How can a small protein grip a surface that mixes oily side chains with positive charge? This site on bacterial ribosome-binding factor A has a helix where leucines and a valine lie among arginines, a loop carrying a tryptophan, and nearby strands bearing threonine and serine. A binder has to cover the nonpolar parts while leaving the polar groups with partners or access to water.

The target sequence is: MLTDYKRRDRIGELLREKIALILLRKSRDPRLQQITITSVAISDDLRRAKVYYLTRGQEAEVPANQKALQKASGFIKQELAQEHILRVMPELIFQLDDSWRRGERVDSLLRRLGQESTPPDDSQGSS

The starting design, a three-helix minibinder of 81 residues, is: SLVDEIEEELEQEYREMKRELRMIARVLPLDEQLDYVRKMIESLKRAERRAKEPRLKRAVRRMIEVLERRVEVLKARLRAQ

The predicted pose of the binder on its target:
Amino acid sequence: MLTDYKRRDRIGELLREKIALILLRKSRDPRLQQITITSVAISDDLRRAKVYYLTRGQEAEVPANQKALQKASGFIKQELAQEHILRVMPELIFQLDDSWRRGERVDSLLRRLGQESTPPDDSQGSS
Amino acid sequence: SLVDEIEEELEQEYREMKRELRMIARVLPLDEQLDYVRKMIESLKRAERRAKEPRLKRAVRRMIEVLERRVEVLKARLRAQ
């Protein structure tokens, strides 16, 4: 259990480093030049890797960053295969790191309380 | 109760927030860490202002206070560079 977590964390960090280097050194796409890879989360079965990123560009540019990453996925996998980190190359799922928007998740949770009907009796007081 | 359930989910959000702060400290330069934390504070302040239940408002306030302390640390480290 603990050994598996440390192995996946180490694999994730290695993948993060290599993907970041591939984007920095081997891509000429300006939409990818603005990207920082923040973490890579490997699934338990090692078949999927979520690649979280931030962009130095404006938020309006995120759809273009996402499309460029998706288009570059085959190239990134091909370069990663040369690193021999994993026997089988996982599917790469690129996702904006939006954990800074935690308040929106929190607000959604709090709104669940406001949606429950707790009728105060003051509705009978109005005419 | 629904309040108890939401409070438990806020505790999970708090633990995830702390993990994320450790993650960004590993990969972002200090000025980008500061920007990241400030954005999170603003989003949490919006949620706090709309919260009516005092227990839940306080839980959100605790998250904000951790982040505000992190901002002061980051500002001090930036000045020391």

All structures and changes in binding here are computed, not measured. Each variant is compared with its parent, the best design up to that point.

## A47G in helix 2

If A47G is introduced, does predicted binding go down?

Result: Yes, it drops. The binder's Ala47 rests against target Val106 and Asp107, whereas the glycine variant cannot be placed reliably on the target. Glycine removes a methyl group and makes a helix more flexible, either of which could account for the loss. Alanine stays.

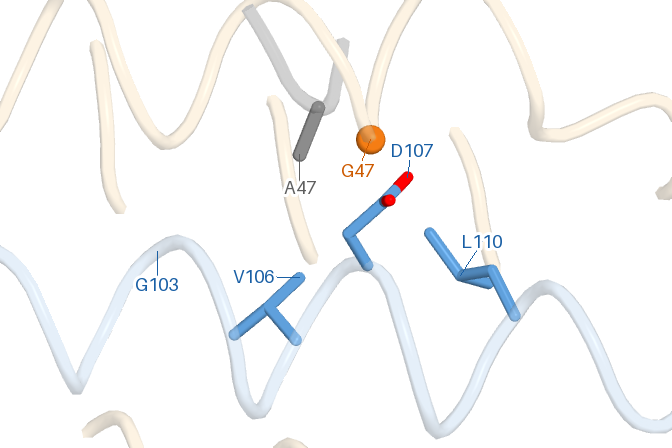
A47G is shown with the old side chain in gray, the new residue in orange, and target Gly103, Val106, Asp107 and Leu110 in blue. Throughout, dashed lines are the polar contacts of just the one model drawn; a bond that most other predictions lack is treated as absent in the text.

## E20N in helix 1

Can the E20N variant out-bind its parent in the prediction?

Result: Yes, it can. The binder's Glu20 forms a hydrogen bond with target Ser99 and a salt bridge with target Arg102, while the shorter, neutral asparagine only grazes both. These reduced contacts do not explain the gain. E20N is carried forward in the new parent.

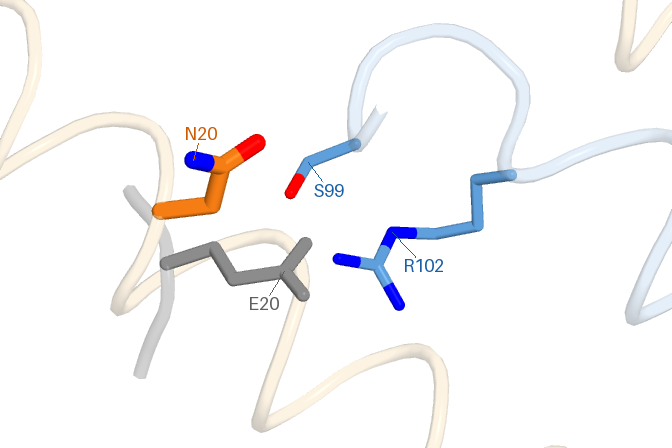
E20N is shown beside target Ser99 and Arg102.

## K39I in helix 2

Should K39I go into affinity maturation?

Result: No; it is predicted to undermine binding severely. Lysine and isoleucine both lie against target Trp100. The binder's Ser43 loses its hydrogen bond to that tryptophan's backbone, although its Asn20 and Tyr36 gain bonds to target Arg102 and Ser99, respectively. A flexible, positively charged chain may suit the aromatic ring better than a stiff, branched one. Lysine stays.

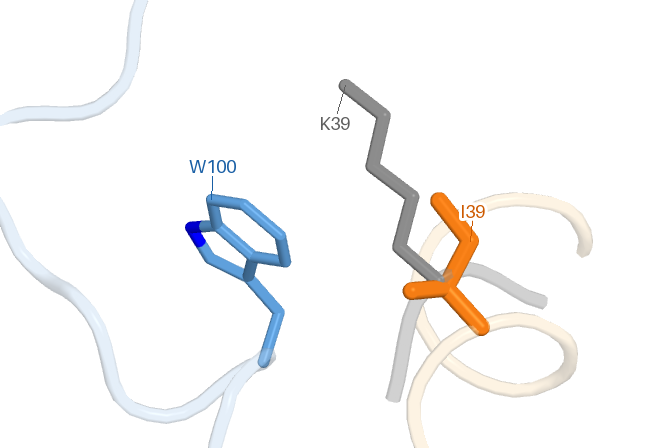
K39I is shown beside target Trp100.

## A47S in helix 2

Would A47S tighten or loosen the modelled grip on the target?

Result: Probably neither. Like alanine, serine touches target Val106, and it adds hydrogen bonds to target Asp107 and the Gly103 backbone. Binder Asn20 gains a bond to target Arg102, while binder Ser43 loses one to the target's Trp100 backbone. The new bonds may only repay the cost of taking a hydroxyl out of water. The parent is unchanged.

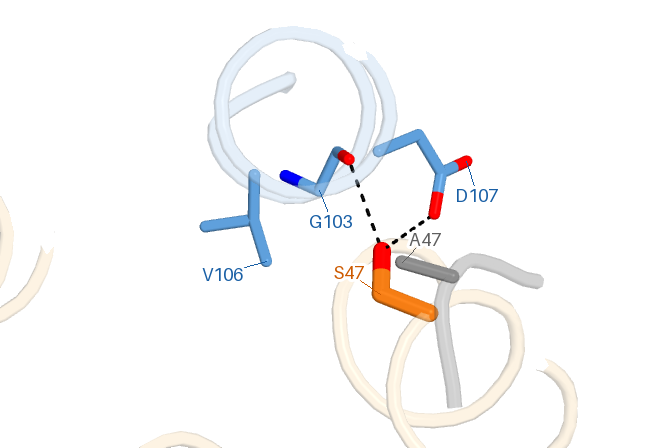
A47S is shown with target Gly103, Val106 and Asp107.

## M63Q in helix 3

Does computed binding fall when M63Q is introduced?

Result: No, it holds steady. The binder's Met63 leans on target Arg102, while glutamine finds no lasting partner. The target's Trp100 backbone trades a hydrogen bond from binder Ser43 for one from binder Tyr36. The methionine contact appears dispensable, but the mutation is not kept.

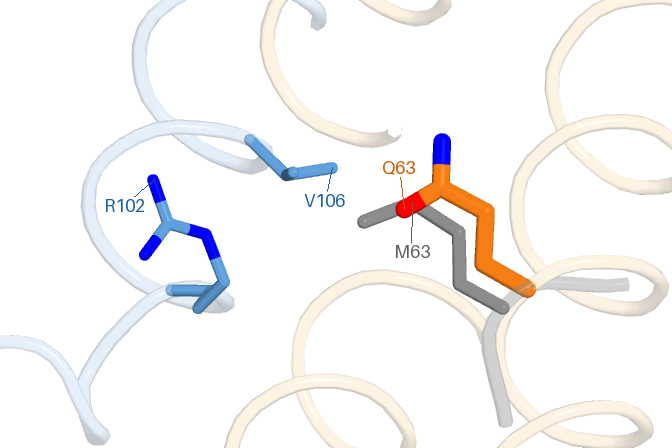
M63Q is shown with target Arg102 and Val106.

## V27N in helix 1

Can the V27N variant bind more strongly than the parent?

Result: No, it is predicted to fall short. The binder's Val27 nestles against target Arg16, Thr36 and Thr38. Asparagine still touches the arginine and hydrogen-bonds to it and to the Thr38 backbone, but gives up the packing against both threonines. Nonpolar contact seems worth more here than the added bonds, and valine stays.

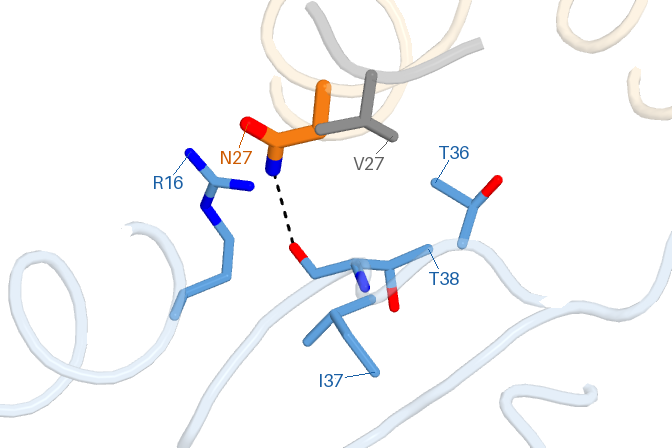
V27N is shown with target Arg16, Thr36, Ile37 and Thr38.

## L44V in helix 2

Does L44V belong in affinity maturation?

Result: It is optional; predicted binding seems unaffected. The binder's Leu44 reaches target Arg102, Gly103 and Val106, while the shorter valine keeps only Arg102. Gains elsewhere may compensate: binder Leu10 meets target Leu109, and binder Asn20 and Tyr36 hydrogen-bond to target Arg102 and Ser99. The parent keeps leucine.

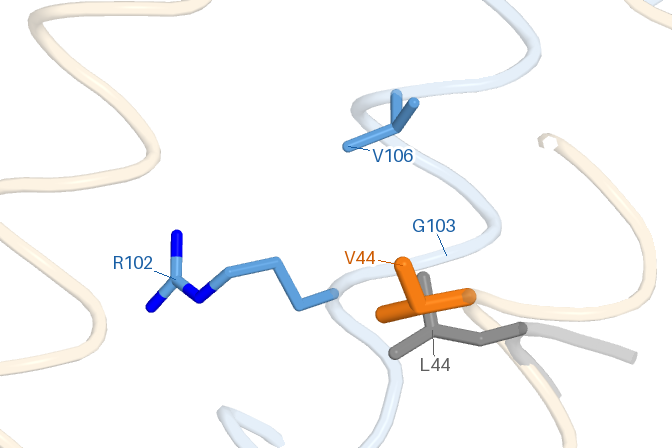
L44V is shown with target Arg102, Gly103 and Val106.

## E9W in helix 1

Would E9W strengthen or weaken the hold on the target?

Result: Likely neither, according to the prediction. Tryptophan preserves the contact between binder Glu9 and target Leu109 but cannot form its salt bridge to target Arg112. The binder's Leu2, Glu5 and Ile6 also let go of that arginine, which suggests that it contributes little overall. The mutation is not carried forward.

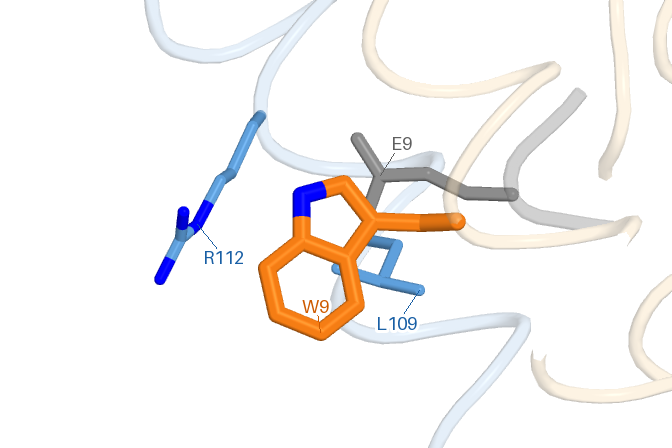
E9W is shown beside target Leu109 and Arg112.

## E13A in helix 1

If the binder takes E13A, does predicted binding go down?

Result: Yes, it drops sharply. The binder's Glu13 forms salt bridges with target Arg102 and Arg105. Alanine has neither the charge nor the reach, and merely brushes target Trp100, Arg105 and Leu109. Binder Met17 and Met40 also lose contact with target Arg102, so the glutamate may both offset positive charge and position that arginine for packing. Glutamate stays.

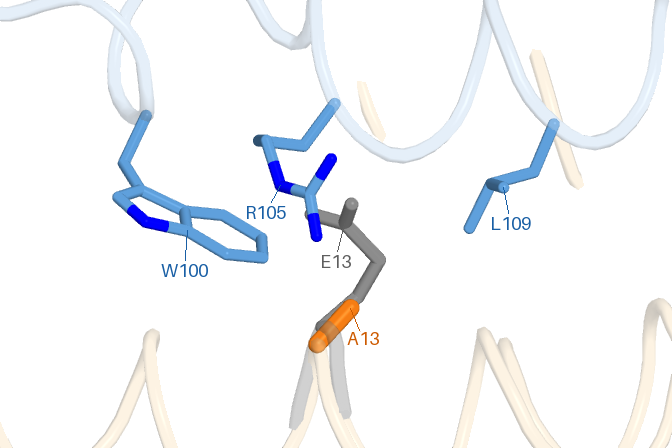
E13A is shown with the old binder laid onto the new pose, beside target Trp100, Arg105 and Leu109.

## E9L in helix 1

Can the E9L variant out-bind the parent?

Result: No, the prediction is a tie. Leucine lies against target Leu109, as binder Glu9 does, but the salt bridge to target Arg112 disappears, along with binder Ile6's contact there. As with tryptophan, nonpolar contact seems sufficient at this position. The parent keeps glutamate.

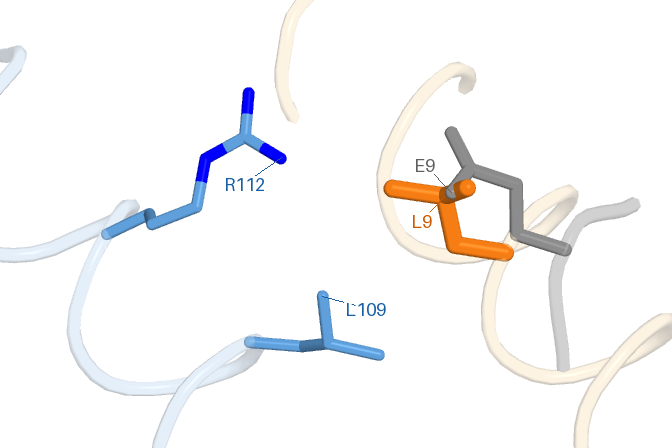
E9L is shown beside target Leu109 and Arg112.

## V60A in helix 3

Should V60A be included in affinity maturation?

Result: It is optional; computed binding appears unchanged. The binder's Val60 only skims target Val106 and Leu110, and alanine makes no consistent contact, so there is probably little to lose. Binder Leu10 gains contact with target Leu109, while binder Leu2 and Glu5 release target Arg112 and binder Met63 releases target Arg102. Valine stays.

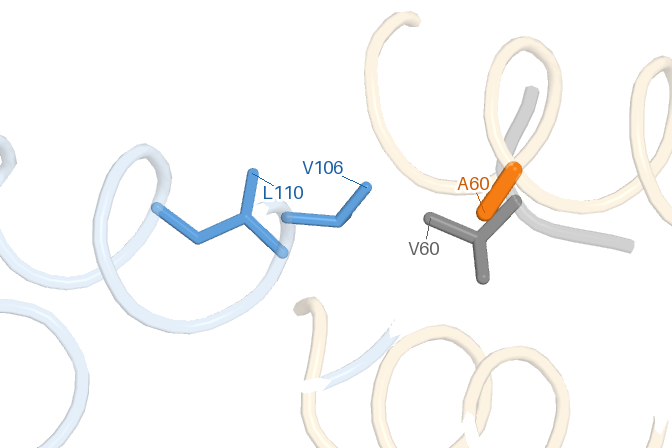
V60A is shown with target Val106 and Leu110.

## L28N in the first loop

Would L28N tighten or loosen the predicted grip?

Result: Loosen it greatly. The binder's Leu28 covers Thr36 and Leu54 on the target's strands. With asparagine, no dependable bound arrangement emerges, so its contacts cannot be read. A polar amide is plausibly a poor replacement for leucine on this nonpolar patch, and the mutation is dropped.

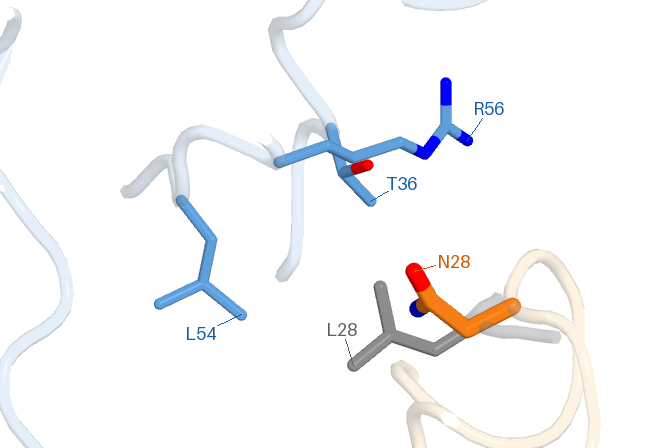
L28N is shown with target Thr36, Leu54 and Arg56.

## M23R in helix 1

Does introducing M23R lower predicted binding?

Result: No, it rises substantially. Methionine and arginine both lie against target Thr38 and Ser39, and a polar tip may be more comfortable beside their hydroxyls. Elsewhere, binder Glu16 and Asn20 engage target Arg102 as binder Met17 leaves it, and binder Tyr36 exchanges contact with target Leu54 for a hydrogen bond to target Ser99.

A close approach of like charges, binder Arg26 and target Arg16, also disappears. Any of these shifts could contribute. M23R joins E20N in the new parent.

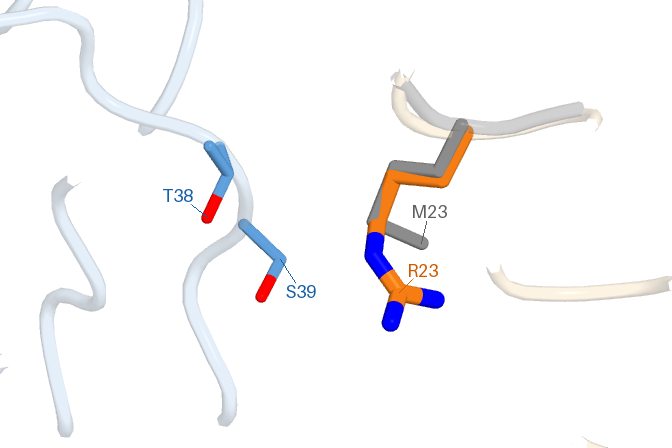
M23R is shown beside target Thr38 and Ser39.

## M40F in helix 2

Can the M40F variant surpass the parent in modelled binding?

Result: No, it falls short. Both side chains touch target Trp100 and Arg102, but with phenylalanine, binder Asn20 and Leu44 lose their contacts with that arginine. Binder Arg23 gains hydrogen bonds to target Thr38 and Ser99, evidently without making up the difference. The rigid ring may fit less easily than flexible methionine, which stays.

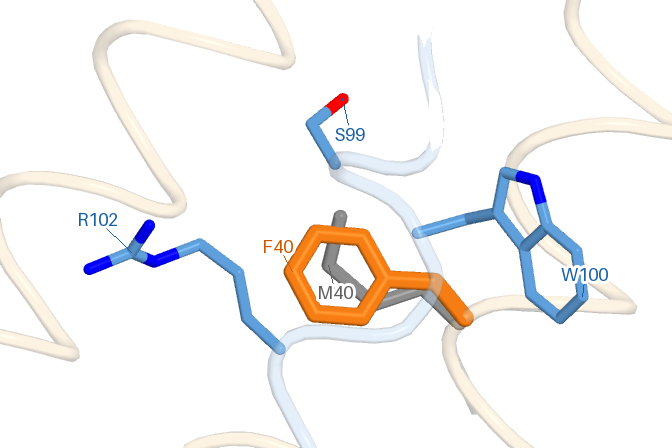
M40F is shown with target Ser99, Trp100 and Arg102.

## R23Q in helix 1

Should R23Q go into affinity maturation?

Result: It is optional; binding is expected to stay about level. Glutamine makes only glancing contact with target Thr38 and Ser39, where binder Arg23 packs. Among other shifts, binder Met17 returns to target Arg102, and binder Tyr36 regains target Leu54 and moves its hydrogen bond from target Ser99 to Asp97.

Since a neutral amide does about as well, the earlier gain may owe more to replacing methionine with a polar residue than to positive charge. The parent keeps arginine.

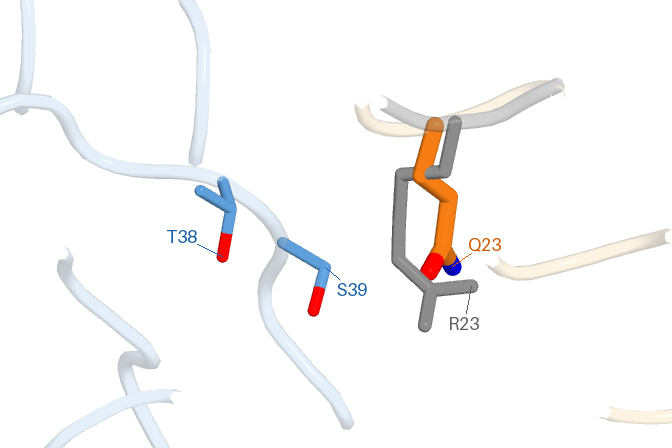
R23Q is shown beside target Thr38 and Ser39.

## R19K in helix 1

Would R19K make the computed grip tighter or looser?

Result: Most likely neither. Neither side chain has a persistent contact with the target, and the positive charge is preserved. Binder Glu16 and Arg50 stop packing against target Arg102 and Asp107, respectively, at no apparent cost. The mutation is not kept.

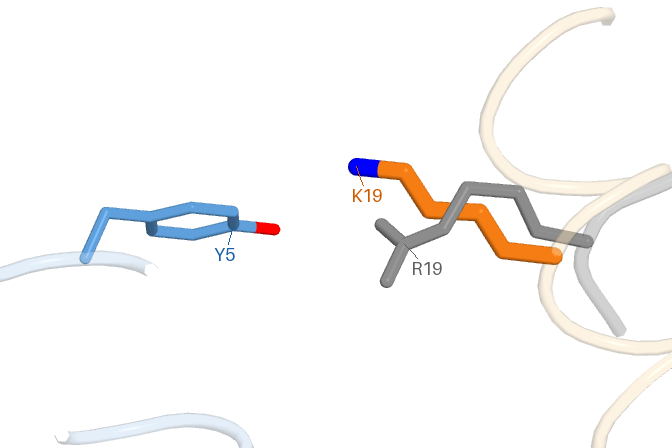
R19K is shown with target Tyr5.

## A51K in the second loop

If A51K is introduced, does predicted binding decline?

Result: No, it holds steady. The binder's Ala51 scarcely reaches target Leu110, and lysine forms no stable contact, presumably leaving its charge in water. Binder Leu10 picks up target Leu109 without a clear benefit. The parent is unchanged.

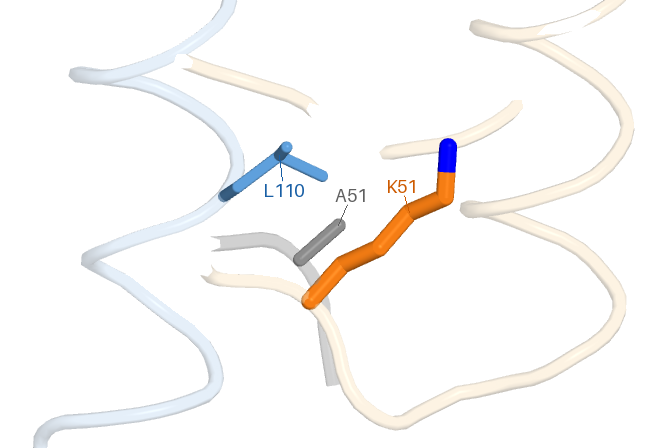
A51K is shown beside target Leu110.

## What does this target want from a binder?

The best design overall carries E20N and M23R, and is predicted to bind far better than the starting design, with a confidently modelled interface.

Its sequence is: SLVDEIEEELEQEYREMKRNLRRIARVLPLDEQLDYVRKMIESLKRAERRAKEPRLKRAVRRMIEVLERRVEVLKARLRAQ

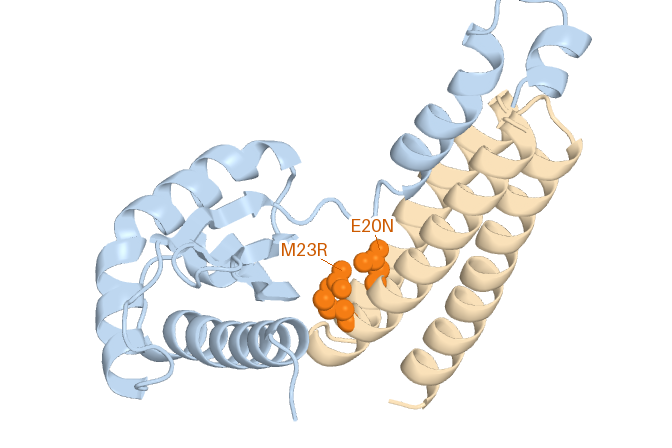
The whole final complex shows the target in pale blue and the binder in pale orange, with the E20N and M23R side chains as orange spheres.

The predictions favor a binder that matches charge at the start of the target helix and covers the neighboring nonpolar patches. The clearest preferences are for glutamate at binder position 13, facing target Arg102 and Arg105; leucine at 28, covering target Thr36 and Leu54; and lysine at 39, against target Trp100. They also favor nonpolar valine at binder position 27, flexible methionine at 40, and a small side chain, alanine or serine, at 47.

The predicted gains come from binder helix 1, with asparagine in place of glutamate at 20 and a long polar residue at 23, where arginine and glutamine perform similarly. Binder positions 9, 19, 44, 51, 60 and 63 tolerate the mutations tried.

The predictions argue against removing the binder's acid at 13, putting asparagine at 27 or 28, or using isoleucine at 39, phenylalanine at 40 or glycine at 47. They also caution against judging a design by its polar contacts alone: V27N adds hydrogen bonds and fares worse, while E20N gives up a salt bridge and fares better.